The starting design is a 77-residue minibinder that lays its fourth helix across a largely helical face of the target, a UmuC domain-containing protein from Gammaproteobacteria. Every structure and binding verdict here comes from computation, not experiment.

Target: MNAFFCSIEQMDHPEWQGKPVGVTNGATGTCIITCSYEARAWGVCTGMRVNRAREICPGFTQIASRPERYAEVSANIMDALLAITPDLEVFSVDEAFLARIIHKKGRTSFNQLI

Starting binder: SLKDQMKKFIKSIEEIAEEKGASEDMKDQIKEVKAKVEKSDPKDMPDAFMQLAPPLLDVFPDDKKEAIKFFFFIFFN

A model of the two together, with the target as the first chain:
């Protein structure tokens, strides 16, 4: 939903930092799954075709998604946060991870996959 | 809001630093980050946070610091 995948690509590829990029499903995908905030400033959005994004956004770069890398980064972040805040509630990668750190004894939470 | 979420995160770090017996210097640096976040315009927030992030990283074990750098970049980009 937000720019999680694009942020990972920009961390792994510094040449894309600060630039309008969009992640597609594989190298041949033509539908943008998510795009960087730089691209959103030009009106690029989820569901937009790459060709349309190139028309409205100078320098737009298509990036093939890497789901295993995104899962790896998410797991590593969760492990690091749990190492210092064992009461952390985890929601989705694009929401719970960014929004919630819970430091509290006795909390009821779903520790199961949600 | 992003600002509110950042304040909650920094407060949690502050509490953990206190529990681990962090130096007064580290605690002061964390409070400075917290104050800067409160004063920042939301669109200036990522740059302000990343300039002050090193003290926050010291709360995390060395083998976890790289993952937390990703978290900071993702959270504030």
């Amino acid at each position: 939903m937000n720019a999680f995948f694009c942020s990972i690509e920009q961390m792994d590829h510094p040449e894309w930092q600060g630039k309008p990029v969009g992640v597609t499903n594989g190298a041949t995908g033509t539908c943008i799954i998510t795009c960087s905030y730089e691209a959103r400033a030009w009106g690029v959005c989820t569901g937009m075709r790459v060709n349309r994004a190139r028309e409205i956004c100078p320098g737009f770069t298509q990036i093939a998604s890497r789901p295993e890398r995104y899962a790896e980064v998410s797991a590593n972040i969760m492990d690091a946060l749990l190492a210092i805040t064992p009461d952390l509630e985890v929601f989705s990668v694009d929401e719970a991870f960014l929004a919630r750190i819970i430091h509290k004894k006795g909390r009821t939470s779903f520790n199961q996959l949600i | 809001s992003l600002k509110d979420q950042m304040k909650k995160f920094i407060k949690s770090i502050e509490e953990i630093a206190e529990e681990k017996g962090a130096s007064e210097d580290m605690k002061d640096q964390i409070k400075e980050v917290k104050a800067k976040v409160e004063k920042s315009d939301p669109k200036d927030m990522p740059d302000a946070f990343m300039q002050l992030a090193p003290p926050l990283l010291d709360v995390f074990p060395d083998d976890k610091k790289e993952a937390i750098k990703f978290f900071f970049f993702i959270f504030f980009n």

The binder's Phe71 rests against target Ile77 and Phe97, with Phe70 and Phe73 flanking target Met11. Binder Ile16 and Phe60 reach target Ile84, and binder Asn77 hydrogen-bonds to target Gln10.

The first variant carries Ser12Ile, Glu19Asp and Lys64Arg, and computationally it binds less well than the start. Only binder Lys64 had a steady contact, with target Ala80. The variant cannot be placed reliably, so the cause is unclear.

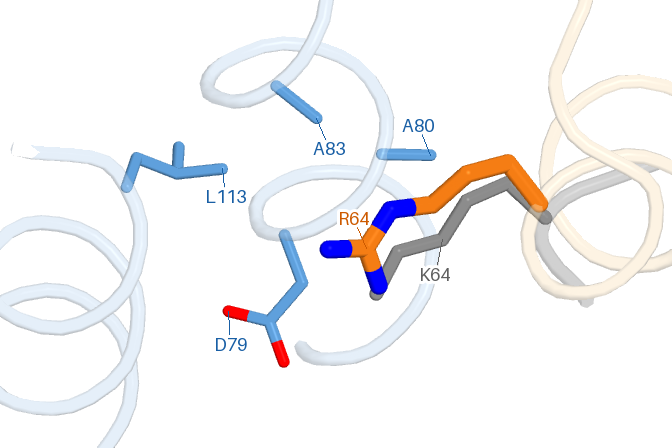
Lys64Arg near target Asp79, Ala80 and Ala83, with the old side chain gray, the new one orange and target residues blue. These views use one predicted model apiece and draw its polar contacts as dashes; the text follows the consensus of the predictions, so the two can differ.

When you put in Lys11Ser, Pro46Lys and Phe70Tyr, predicted affinity rises sharply. Binder Tyr70 keeps the ring's contacts with target Met11 and Val73 and adds hydrogen bonds to target Asp12 and Arg69. The pose shifts, bringing binder Phe9 against target Phe91 and letting binder Ser12 bond to the backbone of target Val90. The other edited positions make no steady contact, so the hydroxyl is the likeliest contributor, though it is not tested alone. This becomes the working design.

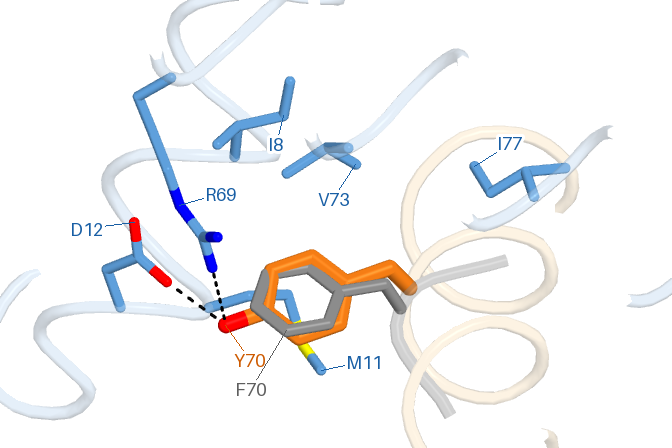
Phe70Tyr with target Met11, Asp12, Arg69 and Val73.

Introduce Ser12His, Ile68Val and Tyr70Leu and you get a steep decline in predicted binding, with no dependable pose. Leucine cannot make the tyrosine's hydrogen bonds, histidine may crowd target Val90, and valine has less reach toward target Ala80. The edits are dropped.

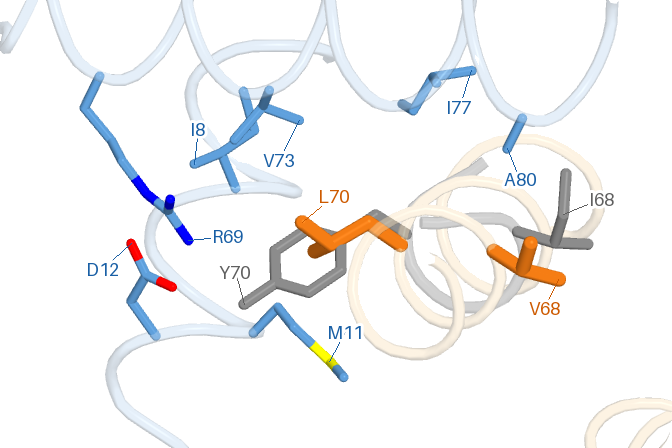
Tyr70Leu and Ile68Val with target Asp12, Arg69, Val73 and Ala80.

For the Ile16Leu, Pro61Leu and Phe75Val variant, the modelled interface binds worse. Binder Leu16 only grazes target Ala83 and Ile84, where isoleucine sat against Ile84 and Phe91. Binder Leu61 makes no steady contact, and Val75 trades target Val93 for Ile102. The first helix moves and loses its Ser12 hydrogen bond. The working design stands.

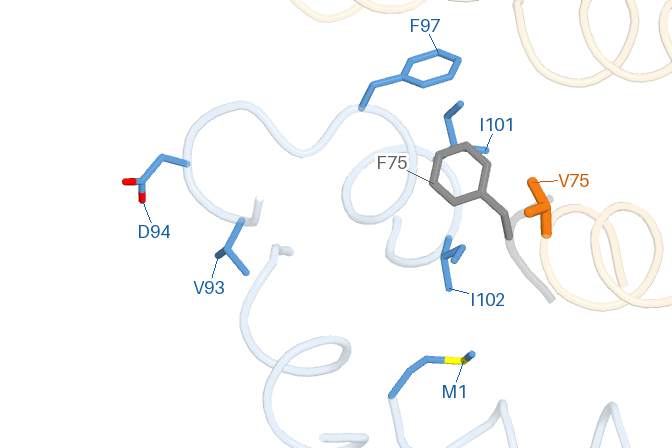
Phe75Val with target Val93, Phe97 and Ile102.

Computationally, the binder carrying Phe60Tyr, Phe71Asn and Phe75Met compares very poorly with the working design and has no trustworthy placement. Binder Phe60 covered target Ala80, Leu81 and Ile84, and Phe71 covered target Ile77 and Phe97. Polar groups probably suit neither greasy patch.

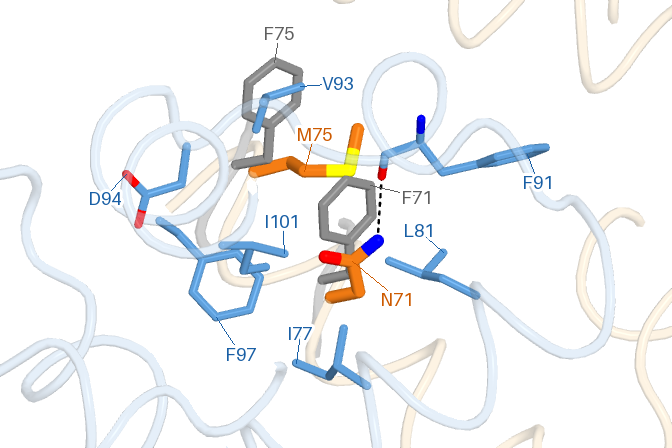
Phe71Asn and Phe75Met with target Ile77, Val93 and Phe97.

With Ala67Met, Ile68Met and Lys69Ser, predicted affinity falls. The methionines actually touch more: binder Met67 adds target Val73 and Ile77, and Met68 adds target Leu81 and Ile84. Ser69, like the lysine, just brushes target Met11. But the pose shifts and the first helix loses its contacts with target Val90 and Ser92, perhaps because the added bulk reseats the binder.

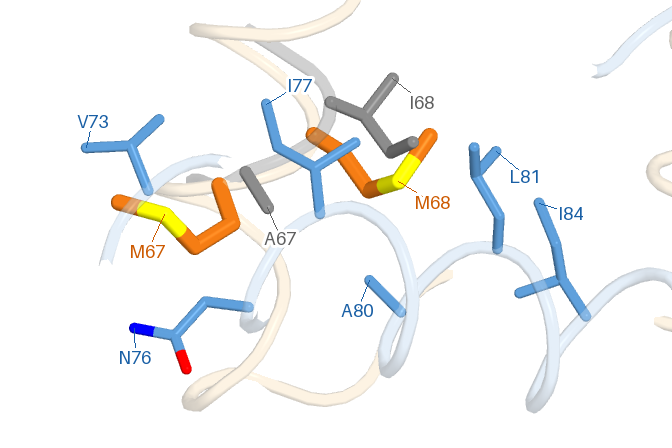
Ala67Met and Ile68Met with target Val73, Asn76, Ile77, Ala80 and Ile84.

Introduce Phe60Tyr, Ala67Ile and Lys69His and predicted binding drops heavily, leaving the placement uncertain. Binder Phe71 is intact this time, so suspicion falls on the hydroxyl at binder position 60, or on a branched side chain where alanine sat close against target Asn76.

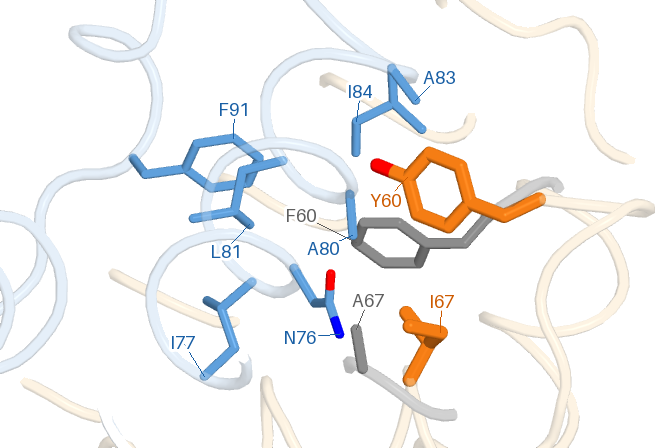
Ala67Ile and Phe60Tyr, with the variant laid onto the earlier design's pose, near target Asn76, Ala80, Leu81 and Ile84.

For the Lys8Met, Phe60Ser and Phe71Lys variant, the computed interface is far weaker, and no clear pose emerges. Binder Lys8 lay against target Ser92, but the greater cost is probably losing both rings, with a charge now replacing the one that met target Ile77 and Phe97.

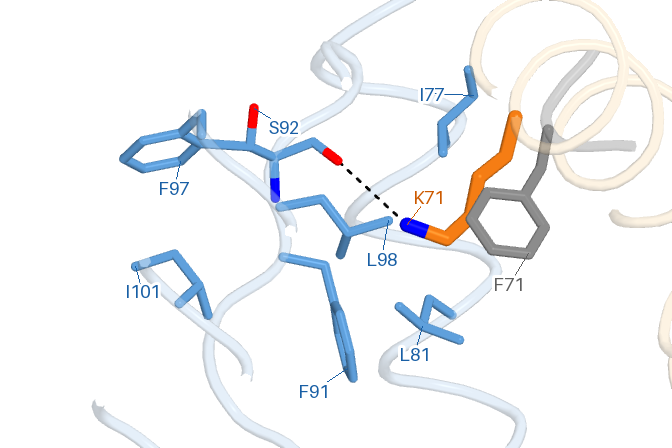
Phe71Lys with target Ile77, Leu81 and Phe97.

The binder carrying Phe60Tyr, Phe71Val and Phe75Asn is predicted to bind much worse than the working design, again without a reliable pose. Valine keeps binder position 71 nonpolar but may be too short for target Ile77 and Phe97, while asparagine is a poor partner for target Val93. The recurring Tyr60 could equally be responsible.

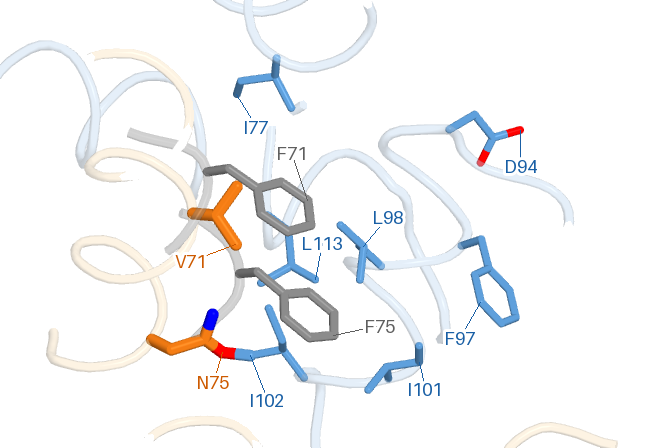
Phe71Val and Phe75Asn with target Ile77, Phe97 and Leu98.

When you put in Leu2Met, Phe75Val and Asn77Gln, predicted affinity climbs substantially. Binder Asn77 had only skimmed target Gln10 and Tyr37; the longer glutamine hydrogen-bonds to target Ser7 and settles against Tyr37. Binder Val75 keeps target Val93, and Met2, like the leucine, makes no steady contact. Binder Gln5 and Val59 also gain target Val93 and Ile84, respectively. Since Phe75Val appeared earlier in a weaker variant, the glutamine's reach is the more tempting explanation, but all three edits enter the working design together.

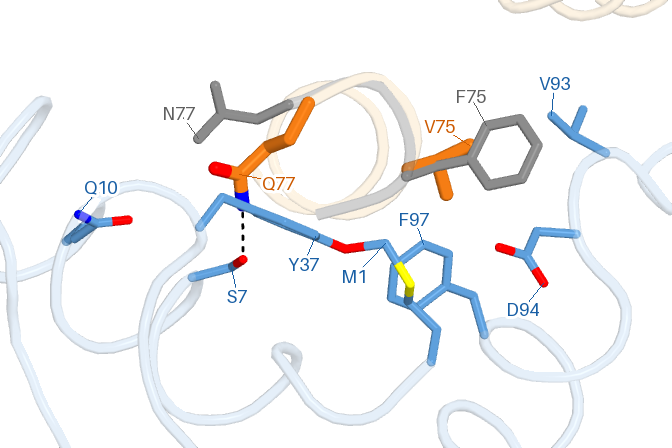
Phe75Val and Asn77Gln with target Ser7, Gln10, Tyr37 and Val93.

Introduce Ser12Leu, Phe60Val and Phe71Val and you get a large decline in modelled binding, with no credible placement. Leucine cannot make serine's bond to target Val90, and binder Phe71 had been spanning target Ile77, Leu81 and Leu98. With both rings shrunk to valine, nonpolar character alone seems insufficient.

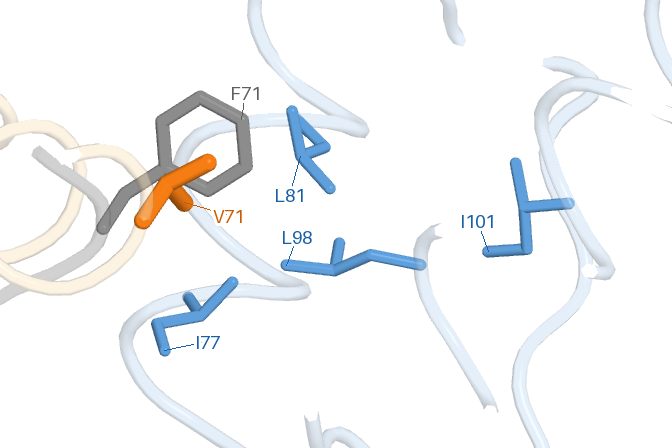
Phe71Val with target Ile77, Leu81 and Leu98.

For the Gln5Glu, Phe60Met and Phe73Tyr variant, the interface is predicted to bind worse. Binder Tyr73 keeps the ring's contacts and adds a hydrogen bond to target Gln10. However, binder Glu5 lets go of target Val93, and Met60 keeps target Ile84 but not Ala80 or Leu81. The pose shifts and the binder's Ser12 bond disappears.

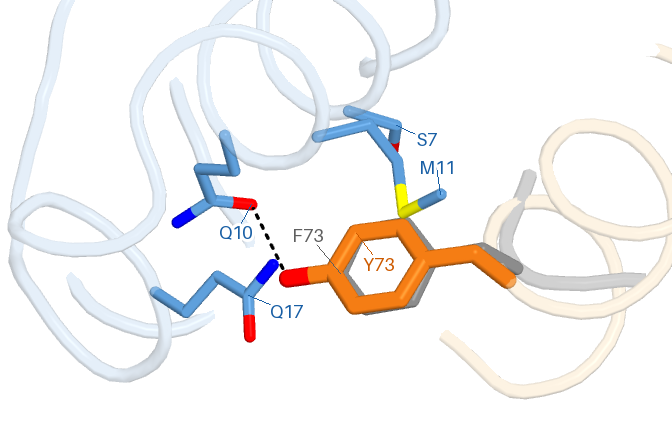
Phe73Tyr with target Ser7, Gln10, Met11 and Gln17.

Computationally, the binder carrying Lys8Arg, Glu19Arg and Phe73Tyr compares unfavorably with the working design. Binder Arg19 gains a salt bridge to target Asp87, Tyr73 again bonds to target Gln10, and Arg8 grazes target Glu89 instead of Ser92. Meanwhile binder Gln5 and Val59 lose their contacts. Polar pairings must compete with water and may not repay that lost packing.

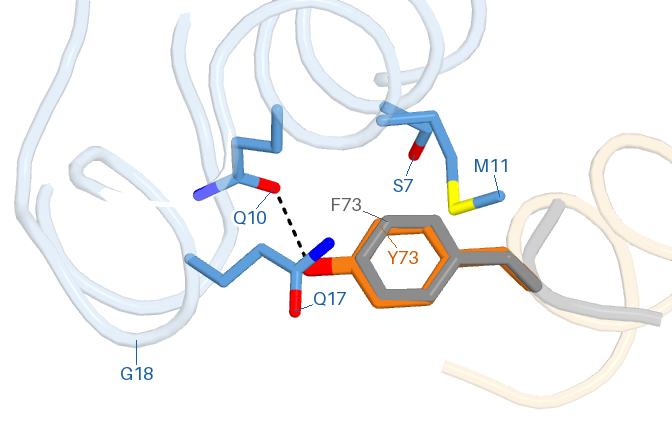
Phe73Tyr with target Ser7, Gln10, Met11, Gln17 and Gly18.

Put in Lys20Arg, Val59Ile and Lys69Arg and predicted affinity falls steeply. Binder Lys20 and Val59 both leaned on target Ile84, and neither replacement does. Binder Arg69 still only skims target Met11. The pose moves and the binder's Ser12 bond goes, suggesting that even conservative changes around target Ile84 can disturb the fit.

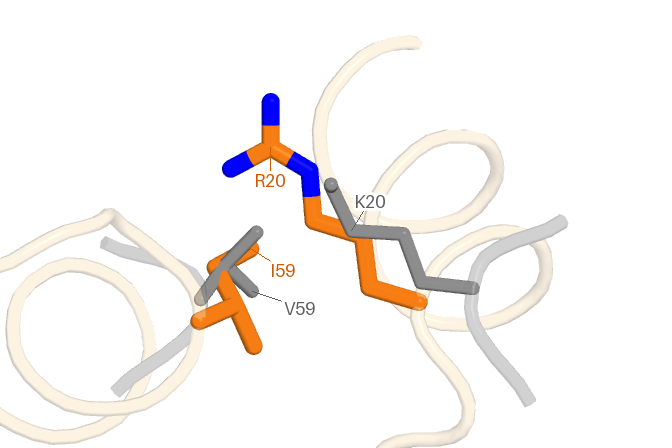
Lys20Arg and Val59Ile, with the old binder laid onto the new pose and no target residue close enough to draw.

Introduce Ile13Val, Phe60Met and Phe73Tyr and you get essentially no shift in predicted binding, so the working design stays. Binder Val13 loses a faint touch on target Phe91, while Met60 and Tyr73 behave as before. The binder's Ser12 bond is lost, but its Phe9 slides onto target Leu81, Ile84 and Thr85. The weaker Gln5Glu variant rearranged similarly, so either Glu5 hurt there or Val13 compensates here.

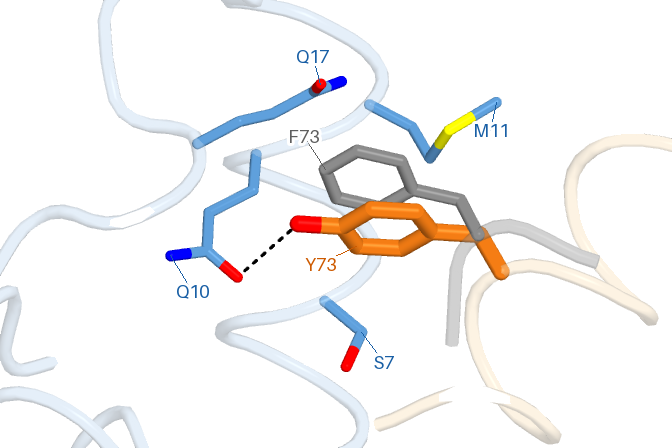
Phe73Tyr beside target Ser7, Gln10, Met11 and Gln17.

For the Pro61Val, Tyr70Ile and Ile74Ser variant, the modelled interface binds far worse and its pose is unresolved. Binder Pro61 had rested on target Ala83. Isoleucine forfeits the tyrosine's bonds to target Asp12 and Arg69, and serine offers little to target Phe4 and Phe97, which binder Ile74 covered.

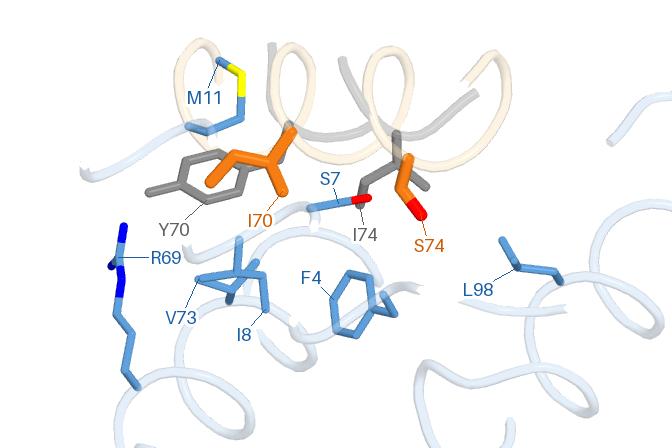
Tyr70Ile and Ile74Ser with target Phe4, Ser7, Met11, Arg69 and Val73.

The binder carrying Ile16Leu, Lys69Arg and Phe76Leu is computed to bind far less well than the working design. Binder Leu16 holds target Ile84 but loses Thr85 and Phe91, echoing its earlier retreat. Binder Leu76 leaves target Val93, and Phe60 slips off target Ala80 and Leu81. Firmer contact between binder Arg69 and target Met11 apparently cannot make up for these losses.

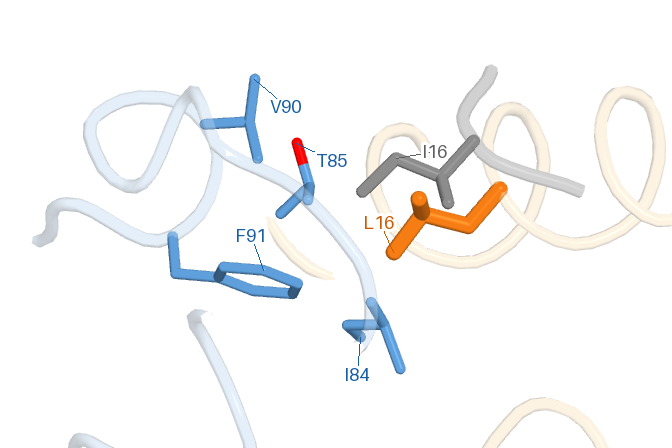
Ile16Leu with target Ile84, Thr85, Val90 and Phe91.

The best design overall is therefore the one carrying Leu2Met, Lys11Ser, Pro46Lys, Phe70Tyr, Phe75Val and Asn77Gln. It has a confidently modelled interface and is predicted to bind far better than the start.

Final binder: SMKDQMKKFISSIEEIAEEKGASEDMKDQIKEVKAKVEKSDPKDMKDAFMQLAPPLLDVFPDDKKEAIKYFFFIVFQ

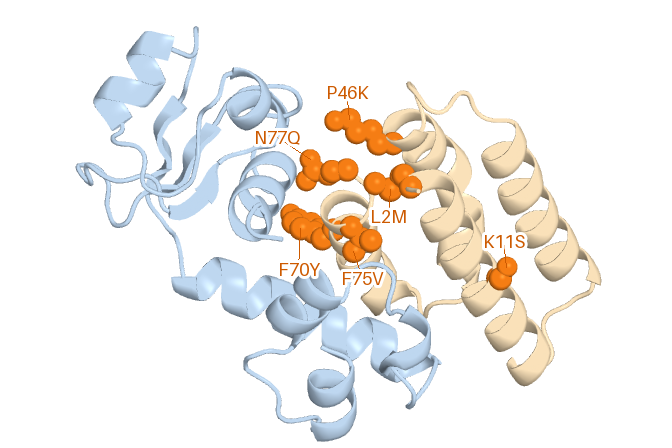
The whole final complex, with the target pale blue, the binder pale orange and side chains that differ from the start as orange spheres.

Because edits always came in groups, preferences at single positions are inferences. The predictions favor a well-filled hydrophobic center: binder Phe71 against target Ile77, Leu81 and Leu98, Ile74 against target Phe4 and Phe97, and Phe60 over target Ala80, Leu81 and Ile84, where methionine can be tolerated. Binder Ile16 suits target Ile84, Thr85 and Phe91, Phe73 covers target Met11, and nonpolar residues at binder positions 75 and 76 suit target Val93.

Around that center they favor particular polar groups: binder Tyr70 for target Asp12 and Arg69, Gln77 for target Ser7 and Tyr37, and a small Ser12 beside target Val90, although its hydrogen bond is not indispensable. They disfavor small or polar replacements for the central side chains, extra bulk at binder positions 12 and 67, leucine at 16, and new hydrogen bonds or salt bridges that come with a loss of existing packing.